# An antibody Fv against a mycobacterial TetR regulator

The starting design is an antibody Fv whose VH and VL loops rest on a patch of helix and loop in a TetR family transcriptional regulator from Mycobacteriaceae. All structures here are modeled, and every verdict on binding is a prediction drawn from them, not a measurement.

Target: MSARPEPQAAGTRRSQSRPARTTKLSREAIVNAALTFLDREGWDALTINALANQLGTKGPSLYNHVDSLDDLRRTVRMRVIDDIIEMLNTVGAGRTRDDAVSVMASAYRSYAHHHPGRYSAFTRMPFGGTTPSTRLPPERPPDP

Starting design: VH: EVQLVESGGGLVKPGGSLKLSCAASGFTFSSYLMSWVRQTPEKRLEWVAMITRKGGGKYYPDSVKGRFTISRDNAKNTLYLQMSSLRSEDTAMYYCARDRGDYDLDYWGQGTLVTVSA VL: DIQMTQSPASQSASLGESVTITCLASQTINKWVAWYQQKPGKSPQLLIYAADNLADGVPSRFSGSGSGTKFSFKISSLQAEDFVSYYCQQDSIEVYTFGGGTKLEIK

The predicted pose of the binder on its target:
Amino acid sequence: MSARPEPQAAGTRRSQSRPARTTKLSREAIVNAALTFLDREGWDALTINALANQLGTKGPSLYNHVDSLDDLRRTVRMRVIDDIIEMLNTVGAGRTRDDAVSVMASAYRSYAHHHPGRYSAFTRMPFGGTTPSTRLPPERPPDP
Amino acid sequence: EVQLVESGGGLVKPGGSLKLSCAASGFTFSSYLMSWVRQTPEKRLEWVAMITRKGGGKYYPDSVKGRFTISRDNAKNTLYLQMSSLRSEDTAMYYCARDRGDYDLDYWGQGTLVTVSA
Amino acid sequence: DIQMTQSPASQSASLGESVTITCLASQTINKWVAWYQQKPGKSPQLLIYAADNLADGVPSRFSGSGSGTKFSFKISSLQAEDFVSYYCQQDSIEVYTFGGGTKLEIK
């Protein structure tokens, strides 16, 4: 017989409830943790298991929020792209065309230097995807 | 109430194929990972497949990889296991199980028996 | 794959006694172990998750402990309905593996 009530979700009722600083898992929290992971470990090390270890949980828990490693990597890549675009728009706003190009190029190089793991997410072929076009920046760090 | 009802088991010869179904009710099926677990005549439990909520991830142990395919139809609240190239060691009771990630396999069906025999 | 070595394979005990069942993981798996009970003719039922957390509705006489590679499951004050089979499972990664099981028999 399988006719029993659905179990209640795990709560905070235990005497040793999870620390107050524990963040509930969400797609957004996982993506934010992945950005931090990229800064420390790099793009090639990003797996569901490795990210779950960083978050203090297990891989099946992450699958409640992402549907695959490909889904995770695609989502992180889009977040990096969006962040870079916002940065470029911000530094170039209100400038002449030549000045805007100059400051945007400098900001882009600075980003790649300070976030090589995130930069790799932007420049690498997506997991299971098509080969990127020649329009993508090279993977090697840019020189000043 | 959560219910999981497996069907499609039966007797099949080695090398044959069989497709199992699991009808789910009493919960939002599309919000959960789902697994197939089998129990051999020796009472050993062996996990054989897991599928993610939208089906983007499908995972198998080496013993069945390439021969079994898990799938789901979220519109019909149904989980499937396509088995091919069946062997005598695949003889088992096959359970459908809800996988909560945080709380492991918290609801199991009653099982459907698969017998692979010449 | 992560192997789970469960011992003992069978154990006899009397009503009111306590028993402990052990699972050893072939590699470190944090605390990501679950324990299941299976009554004859029924499917397994989750008792413990994450090594030491009772599932909803599970009596407090059941408990679990351990981390890393060694995990223990204990039943205190055995009741007649407890003389059934028990399994551990690692769920650290999506390739889940079970221990070989322990059949608990009344003396």

Numbering runs sequentially along each chain, not by an antibody scheme. Binder residues are marked VH or VL, and unmarked residues belong to the target.

CDR-H2 wraps target Asp67 in hydrogen bonds, mostly from its backbone, while VH Leu33, VH Thr52 and VH Tyr59 lie against Tyr63. Target Lys58 rests on VL Trp32 and forms salt bridges with VH Asp104 and VL Asp91. CDR-H3 also reaches Ser61 and Asn64, and CDR-L3 touches Asn49 and Pro60.

## 1. VH Tyr103Phe

This swap removes the hydroxyl from a CDR-H3 tyrosine that only grazes Ala10. Predicted binding is about the same, so the starting sequence remains the working design. The phenylalanine finds no lasting partner, and the hydroxyl probably contributes little.

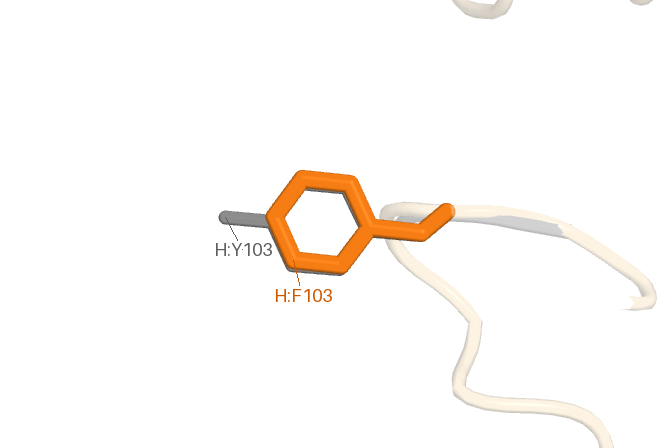
VH Tyr103Phe is shown with the old side chain gray and the new one orange, and no target residue (blue in close-ups) is near enough to draw. Throughout, dashed lines are the polar contacts of just the one model drawn; only those that persist from model to model count as bonds in the text.

## 2. VL Asn53Tyr

In CDR-L2, VL Asn53 lies against Arg14 and hydrogen-bonds to it. Tyrosine leaves predicted binding essentially unchanged and is not kept. It reproduces both contacts. In the shifted pose, VH Asp102 forms a salt bridge with Arg21 and VL Leu54 meets Arg13, without evident net benefit.

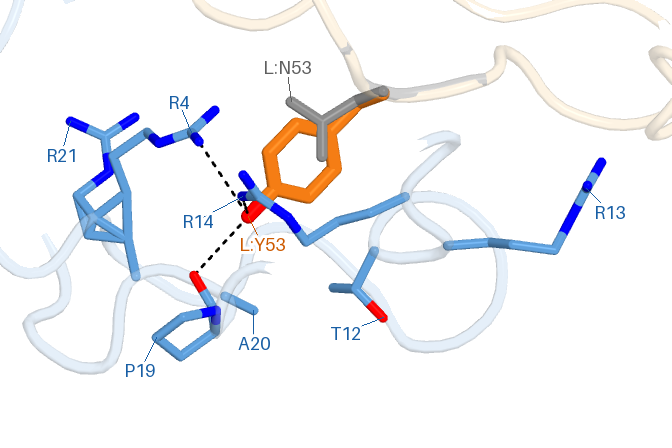
VL Asn53Tyr appears with target residues including Arg13, Arg14 and Arg21.

## 3. VH Gly101Trp and VH Tyr103Phe

The backbone of VH Gly101 hydrogen-bonds to Lys58, while VH Tyr103 brushes Ala10. This CDR-H3 mutant is predicted to weaken binding greatly and is dropped. It cannot be placed reliably on the target, so its contacts are unknown. Since VH Tyr103Phe alone is neutral, the tryptophan is the likely cause, perhaps too bulky where the loop runs close to the target.

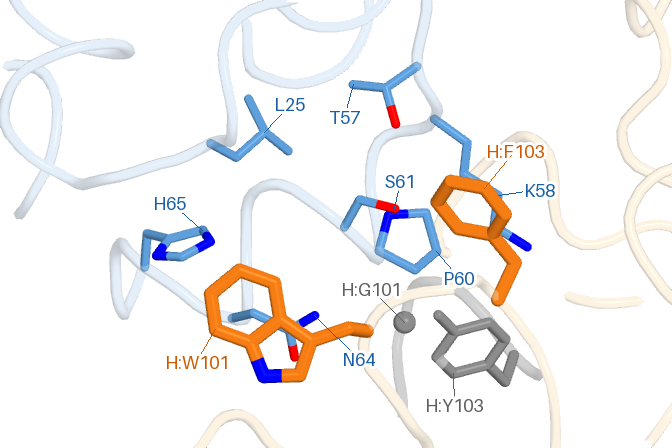
VH Gly101Trp and VH Tyr103Phe are overlaid on the earlier pose, with target residues including Lys58, Pro60, Ser61 and Asn64.

## 4. VH Arg100Gly

VH Arg100, in CDR-H3, engages Asn64 only through a backbone hydrogen bond. Removing its side chain is predicted to strengthen binding, and the mutant becomes the working design. Glycine keeps that bond, the pose shifts, and VL Glu94 gains a hydrogen bond to Asn49. Shedding a large, charged side chain with no target partner may let the loops settle more favorably.

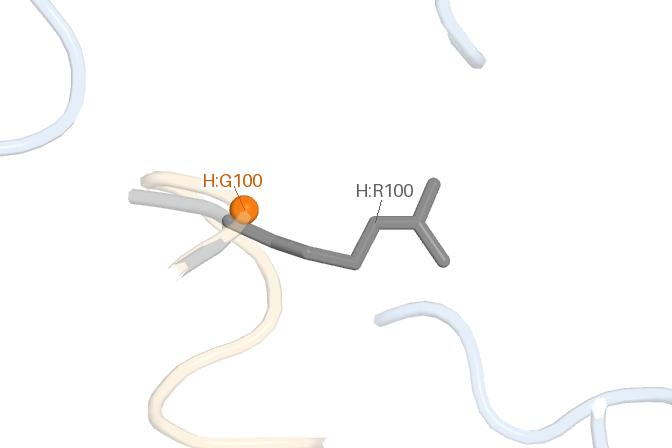
VH Arg100Gly is shown with no target residue close enough to draw.

## 5. VL Glu94Val

VL Glu94, in CDR-L3, now hydrogen-bonds to Asn49 and Tyr63 and leans on the Tyr63 ring. Valine makes no appreciable difference to predicted binding, so glutamate stays. The valine gives up the hydrogen bonds but nestles against Pro60 and Tyr63, and the VH Asp102 backbone bonds to Lys58. These gains plausibly offset the losses.

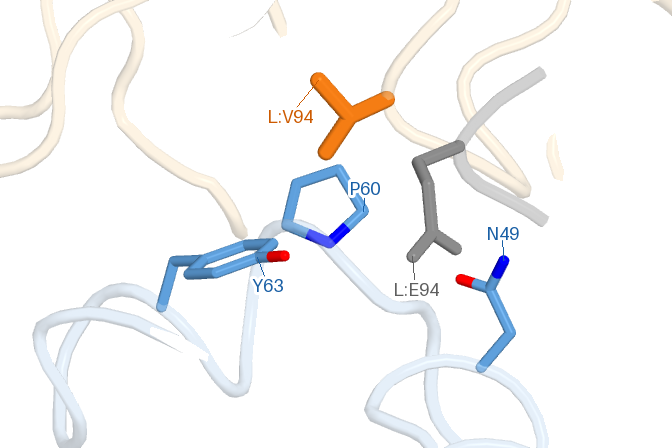
VL Glu94Val is drawn beside target Asn49, Pro60 and Tyr63.

## 6. VL Tyr49Phe

This framework tyrosine rests against Arg18 and Pro19. With phenylalanine, predicted binding holds level, and the working design stands. The new ring has no persistent target contact in the shifted pose, which suggests that this packing is dispensable.

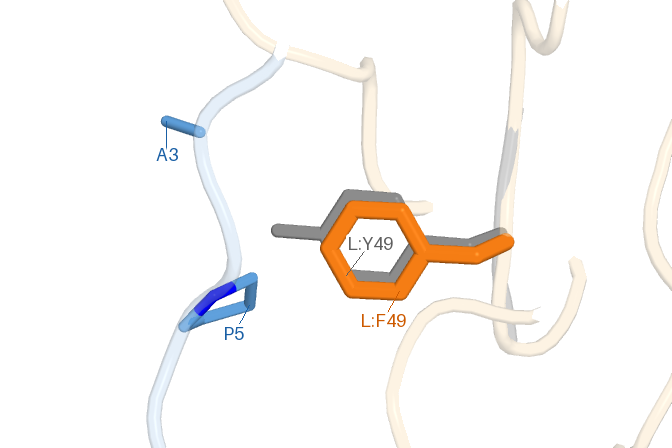
VL Tyr49Phe appears with target Ala3 and Pro5.

## 7. VL Ser92Leu and VL Ile93Thr

In CDR-L3, VL Ser92 shares a backbone-to-backbone hydrogen bond with Gly59, and VL Ile93 touches Asn49. The pair of swaps is predicted to strengthen binding, and both are carried forward. Both contacts persist, while VH Leu33 loses touch with Pro60, so the contacts do not explain the gain. Threonine may suit the polar Asn49 better, but neither swap is tested alone.

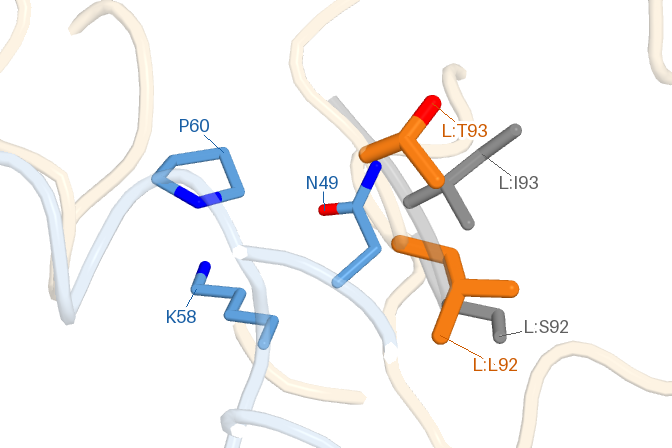
VL Ser92Leu and VL Ile93Thr are shown with target Asn49, Lys58 and Pro60.

## 8. VH Arg53Lys, VH Tyr59Phe, VH Tyr103Ile and VH Asp106Leu

In CDR-H2, VH Arg53 lies along Asn64, hydrogen-bonding to its backbone and side chain, and holds Asp67 through its own backbone. VH Tyr59 touches and hydrogen-bonds to Tyr63. In CDR-H3, VH Tyr103 and VH Asp106 have no stable target partners.

Together the swaps are predicted to strengthen binding, and all enter the working design. Lysine keeps everything except the bond to the Asn64 side chain, phenylalanine keeps the packing on Tyr63, and the new CDR-H3 residues remain unengaged. The lost hydrogen bonds seem expendable, but no new contact accounts for the gain, and no single swap can be credited.

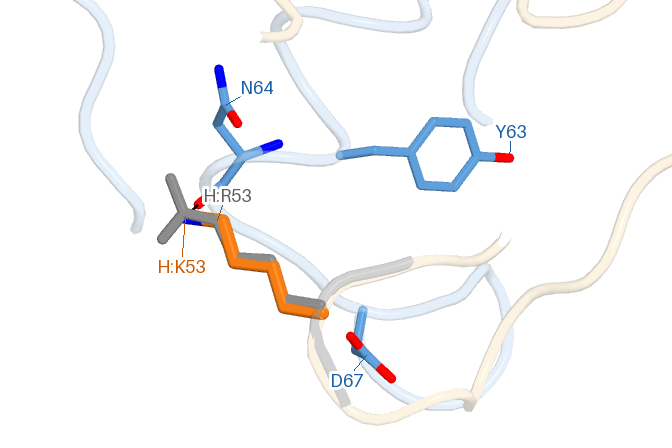
VH Arg53Lys is drawn with target Tyr63, Asn64 and Asp67.

## 9. VH Gly55Lys, VH Gly57Thr, VH Arg98Lys and VL Thr93Glu

Both CDR-H2 glycines hold Asp67 through backbone hydrogen bonds, VH Arg98 has no steady partner on the target, and VL Thr93 touches Asn49. Predicted binding weakens sharply, and the mutant is set aside.

VH Lys55 and VH Thr57 still bond to Asp67, and the threonine also meets Tyr63, but the backbone-to-backbone bond is gone. VH Lys98 stays unengaged, and VL Glu93 merely skims Asn49 and Pro60. CDR-H3 loses its backbone bonds to Lys58, and its bond to Asn64 passes from VH Gly100 to VH Gly101. Added side chains may distort the glycine-rich turn, though the swaps cannot be separated.

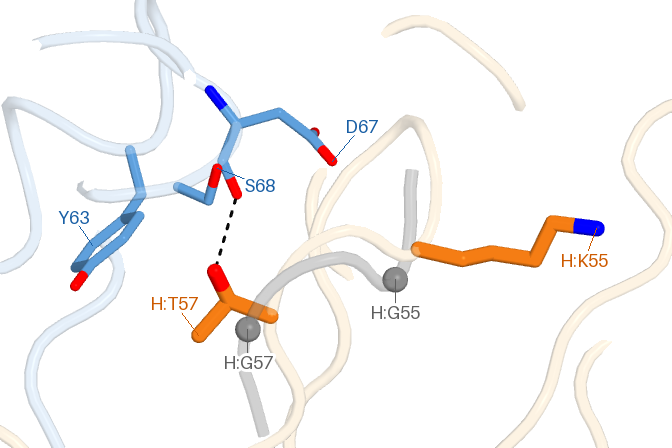
VH Gly57Thr and VH Gly55Lys appear with target Tyr63, Asp67 and Ser68.

## 10. VH Phe59Trp and VL Thr93Leu

VH Phe59 sits against Tyr63, and VL Thr93 against Asn49. Enlarging both is predicted to weaken binding, so neither swap is kept. Each new residue retains its partner, but VL Glu94 loses its bond to Asn49 and its packing on Tyr63. Extra bulk at either position may displace it.

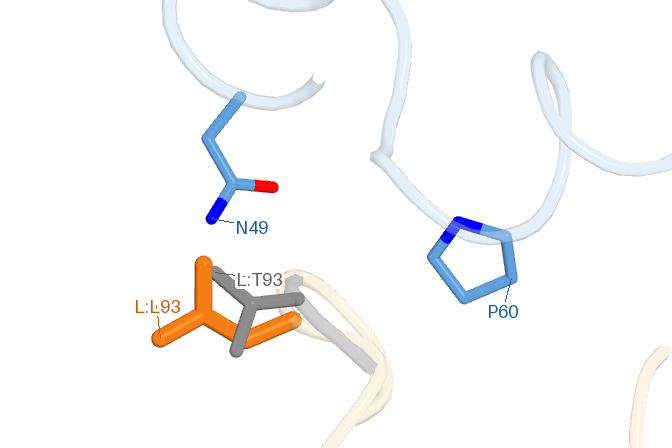
VL Thr93Leu is shown beside target Asn49 and Pro60.

## 11. VH Tyr32Phe and VH Gly57Leu

VH Tyr32, in CDR-H1, makes no lasting target contact, whereas VH Gly57 bonds to the Asp67 backbone. The mutant is predicted to bind more weakly and is discarded. Phenylalanine remains unengaged. Leucine keeps the backbone bond and adds packing on Tyr63, Asp67 and Ser68, yet VH Thr52 and VH Gly55 each lose a hydrogen bond to Asp67. The added packing probably comes at the expense of the turn's fit.

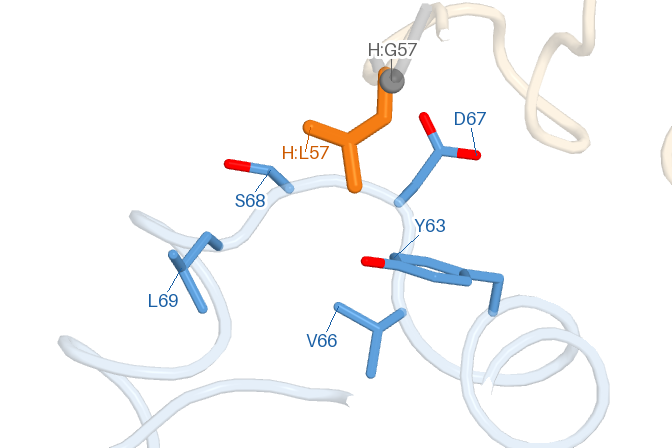
VH Gly57Leu is drawn with target residues including Tyr63, Asp67 and Ser68.

## 12. VH Lys54Arg and VL Leu54Met

VH Lys54 touches Asp67 and bonds to it through the backbone, while VL Leu54, in CDR-L2, has no steady target partner. No real change in binding is predicted, and the working design stays. Methionine is likewise unengaged. Arginine preserves the Asp67 contacts and adds a salt bridge to Asp71, which may be too exposed to water to count for much.

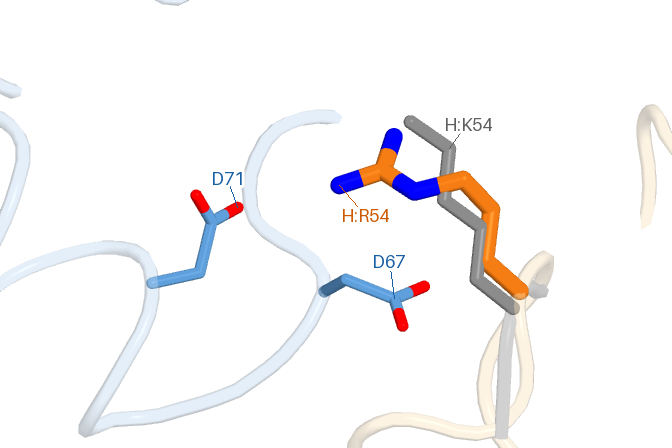
VH Lys54Arg appears with target Asp67 and Asp71.

## 13. VH Asp102Glu and VL Leu54Ile

VH Asp102 hydrogen-bonds to Ser61 and, through its backbone, to Lys58; VL Leu54 again lacks a stable contact. Predicted binding scarcely moves, and the swaps are not adopted. Isoleucine finds no partner, and the longer glutamate only grazes Lys58. VH Gly101 loses its bond to Lys58 and takes over the one to Asn64, while VH Asp104 meets Pro60. CDR-H3 appears able to rearrange at little net cost.

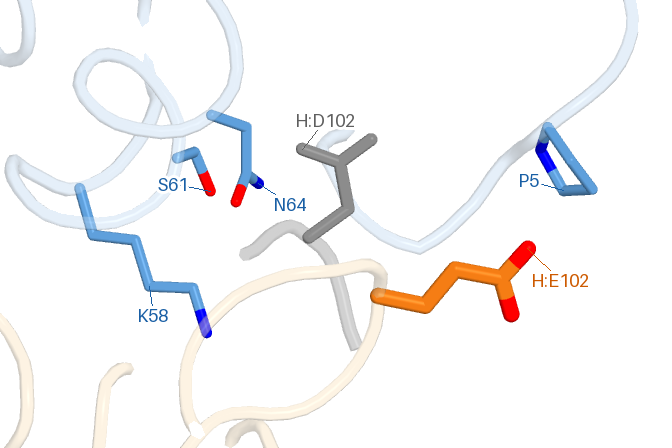
VH Asp102Glu is shown with target Pro5, Lys58, Ser61 and Asn64.

## 14. VH Gly56Ser and VH Gly101Ala

Through their backbones, VH Gly56 bonds to Asp67 and VH Gly101 to Lys58. Giving them small side chains is predicted to weaken binding, so both glycines stay. Serine adds hydrogen bonds to Asp67, but alanine bonds to Asn64 instead of Lys58, VH Asp102 lets go of Ser61, and VL Asp91 no longer packs against Lys58. Similar losses are tolerated in mutant 13, so the cost may lie in backbone conformations that favor glycine at either site.

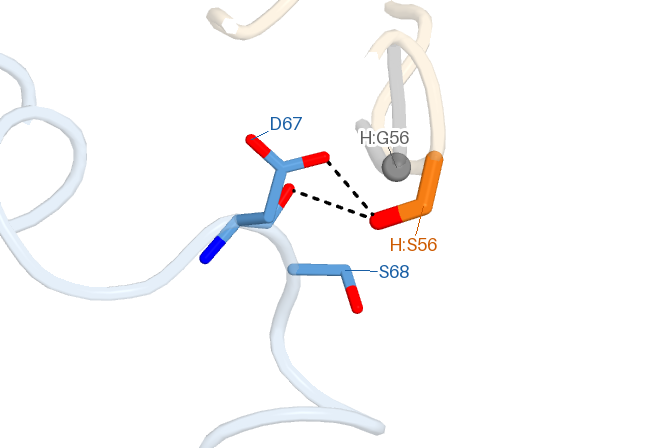
VH Gly56Ser is drawn beside target Asp67 and Ser68.

## The resulting design and the target's preferences

The best design is mutant 8, predicted to bind far more strongly than the start. It carries VH Arg53Lys, VH Tyr59Phe, VH Arg100Gly, VH Tyr103Ile, VH Asp106Leu, VL Ser92Leu and VL Ile93Thr.

Final design: VH: EVQLVESGGGLVKPGGSLKLSCAASGFTFSSYLMSWVRQTPEKRLEWVAMITKKGGGKFYPDSVKGRFTISRDNAKNTLYLQMSSLRSEDTAMYYCARDGGDIDLLYWGQGTLVTVSA VL: DIQMTQSPASQSASLGESVTITCLASQTINKWVAWYQQKPGKSPQLLIYAADNLADGVPSRFSGSGSGTKFSFKISSLQAEDFVSYYCQQDLTEVYTFGGGTKLEIK

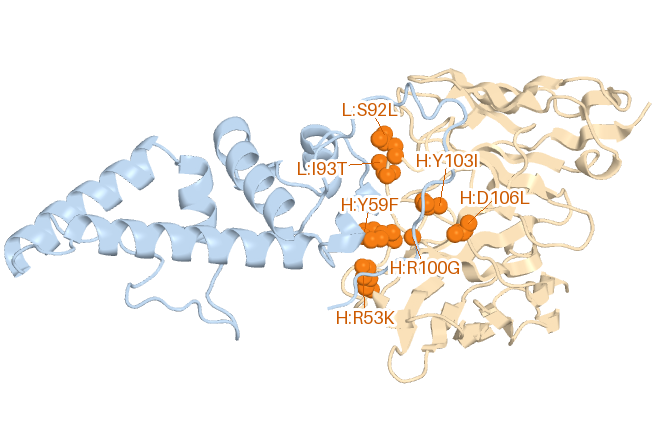
The final complex shows the target in pale blue and the binder in pale orange, with side chains that differ from the start as orange spheres.

The predictions favor a binder that grips Asp67 with VH Thr52 and the backbone of VH 53 to 57, keeping glycine at VH 55 to 57. Glycines at VH 100 and 101 likewise offer backbone to Asn64 and Lys58. Acidic VH Asp104 and VL Asp91 and aromatic VL Trp32 surround Lys58, and VL Tyr96 covers Pro60, although these positions are never varied. In the favored combinations, lysine at VH 53 meets Asn64, phenylalanine at VH 59 meets Tyr63, and a small, polar threonine at VL 93 faces Asn49.

The predictions disfavor mutants that put side chains on VH 55 to 57 or VH 101, or that enlarge VH 59 and VL 93 together, though each of those swaps is tested only alongside others. Extra peripheral salt bridges bring no predicted gain. Preserving the close fit of the loop backbones appears to matter more than adding contacts.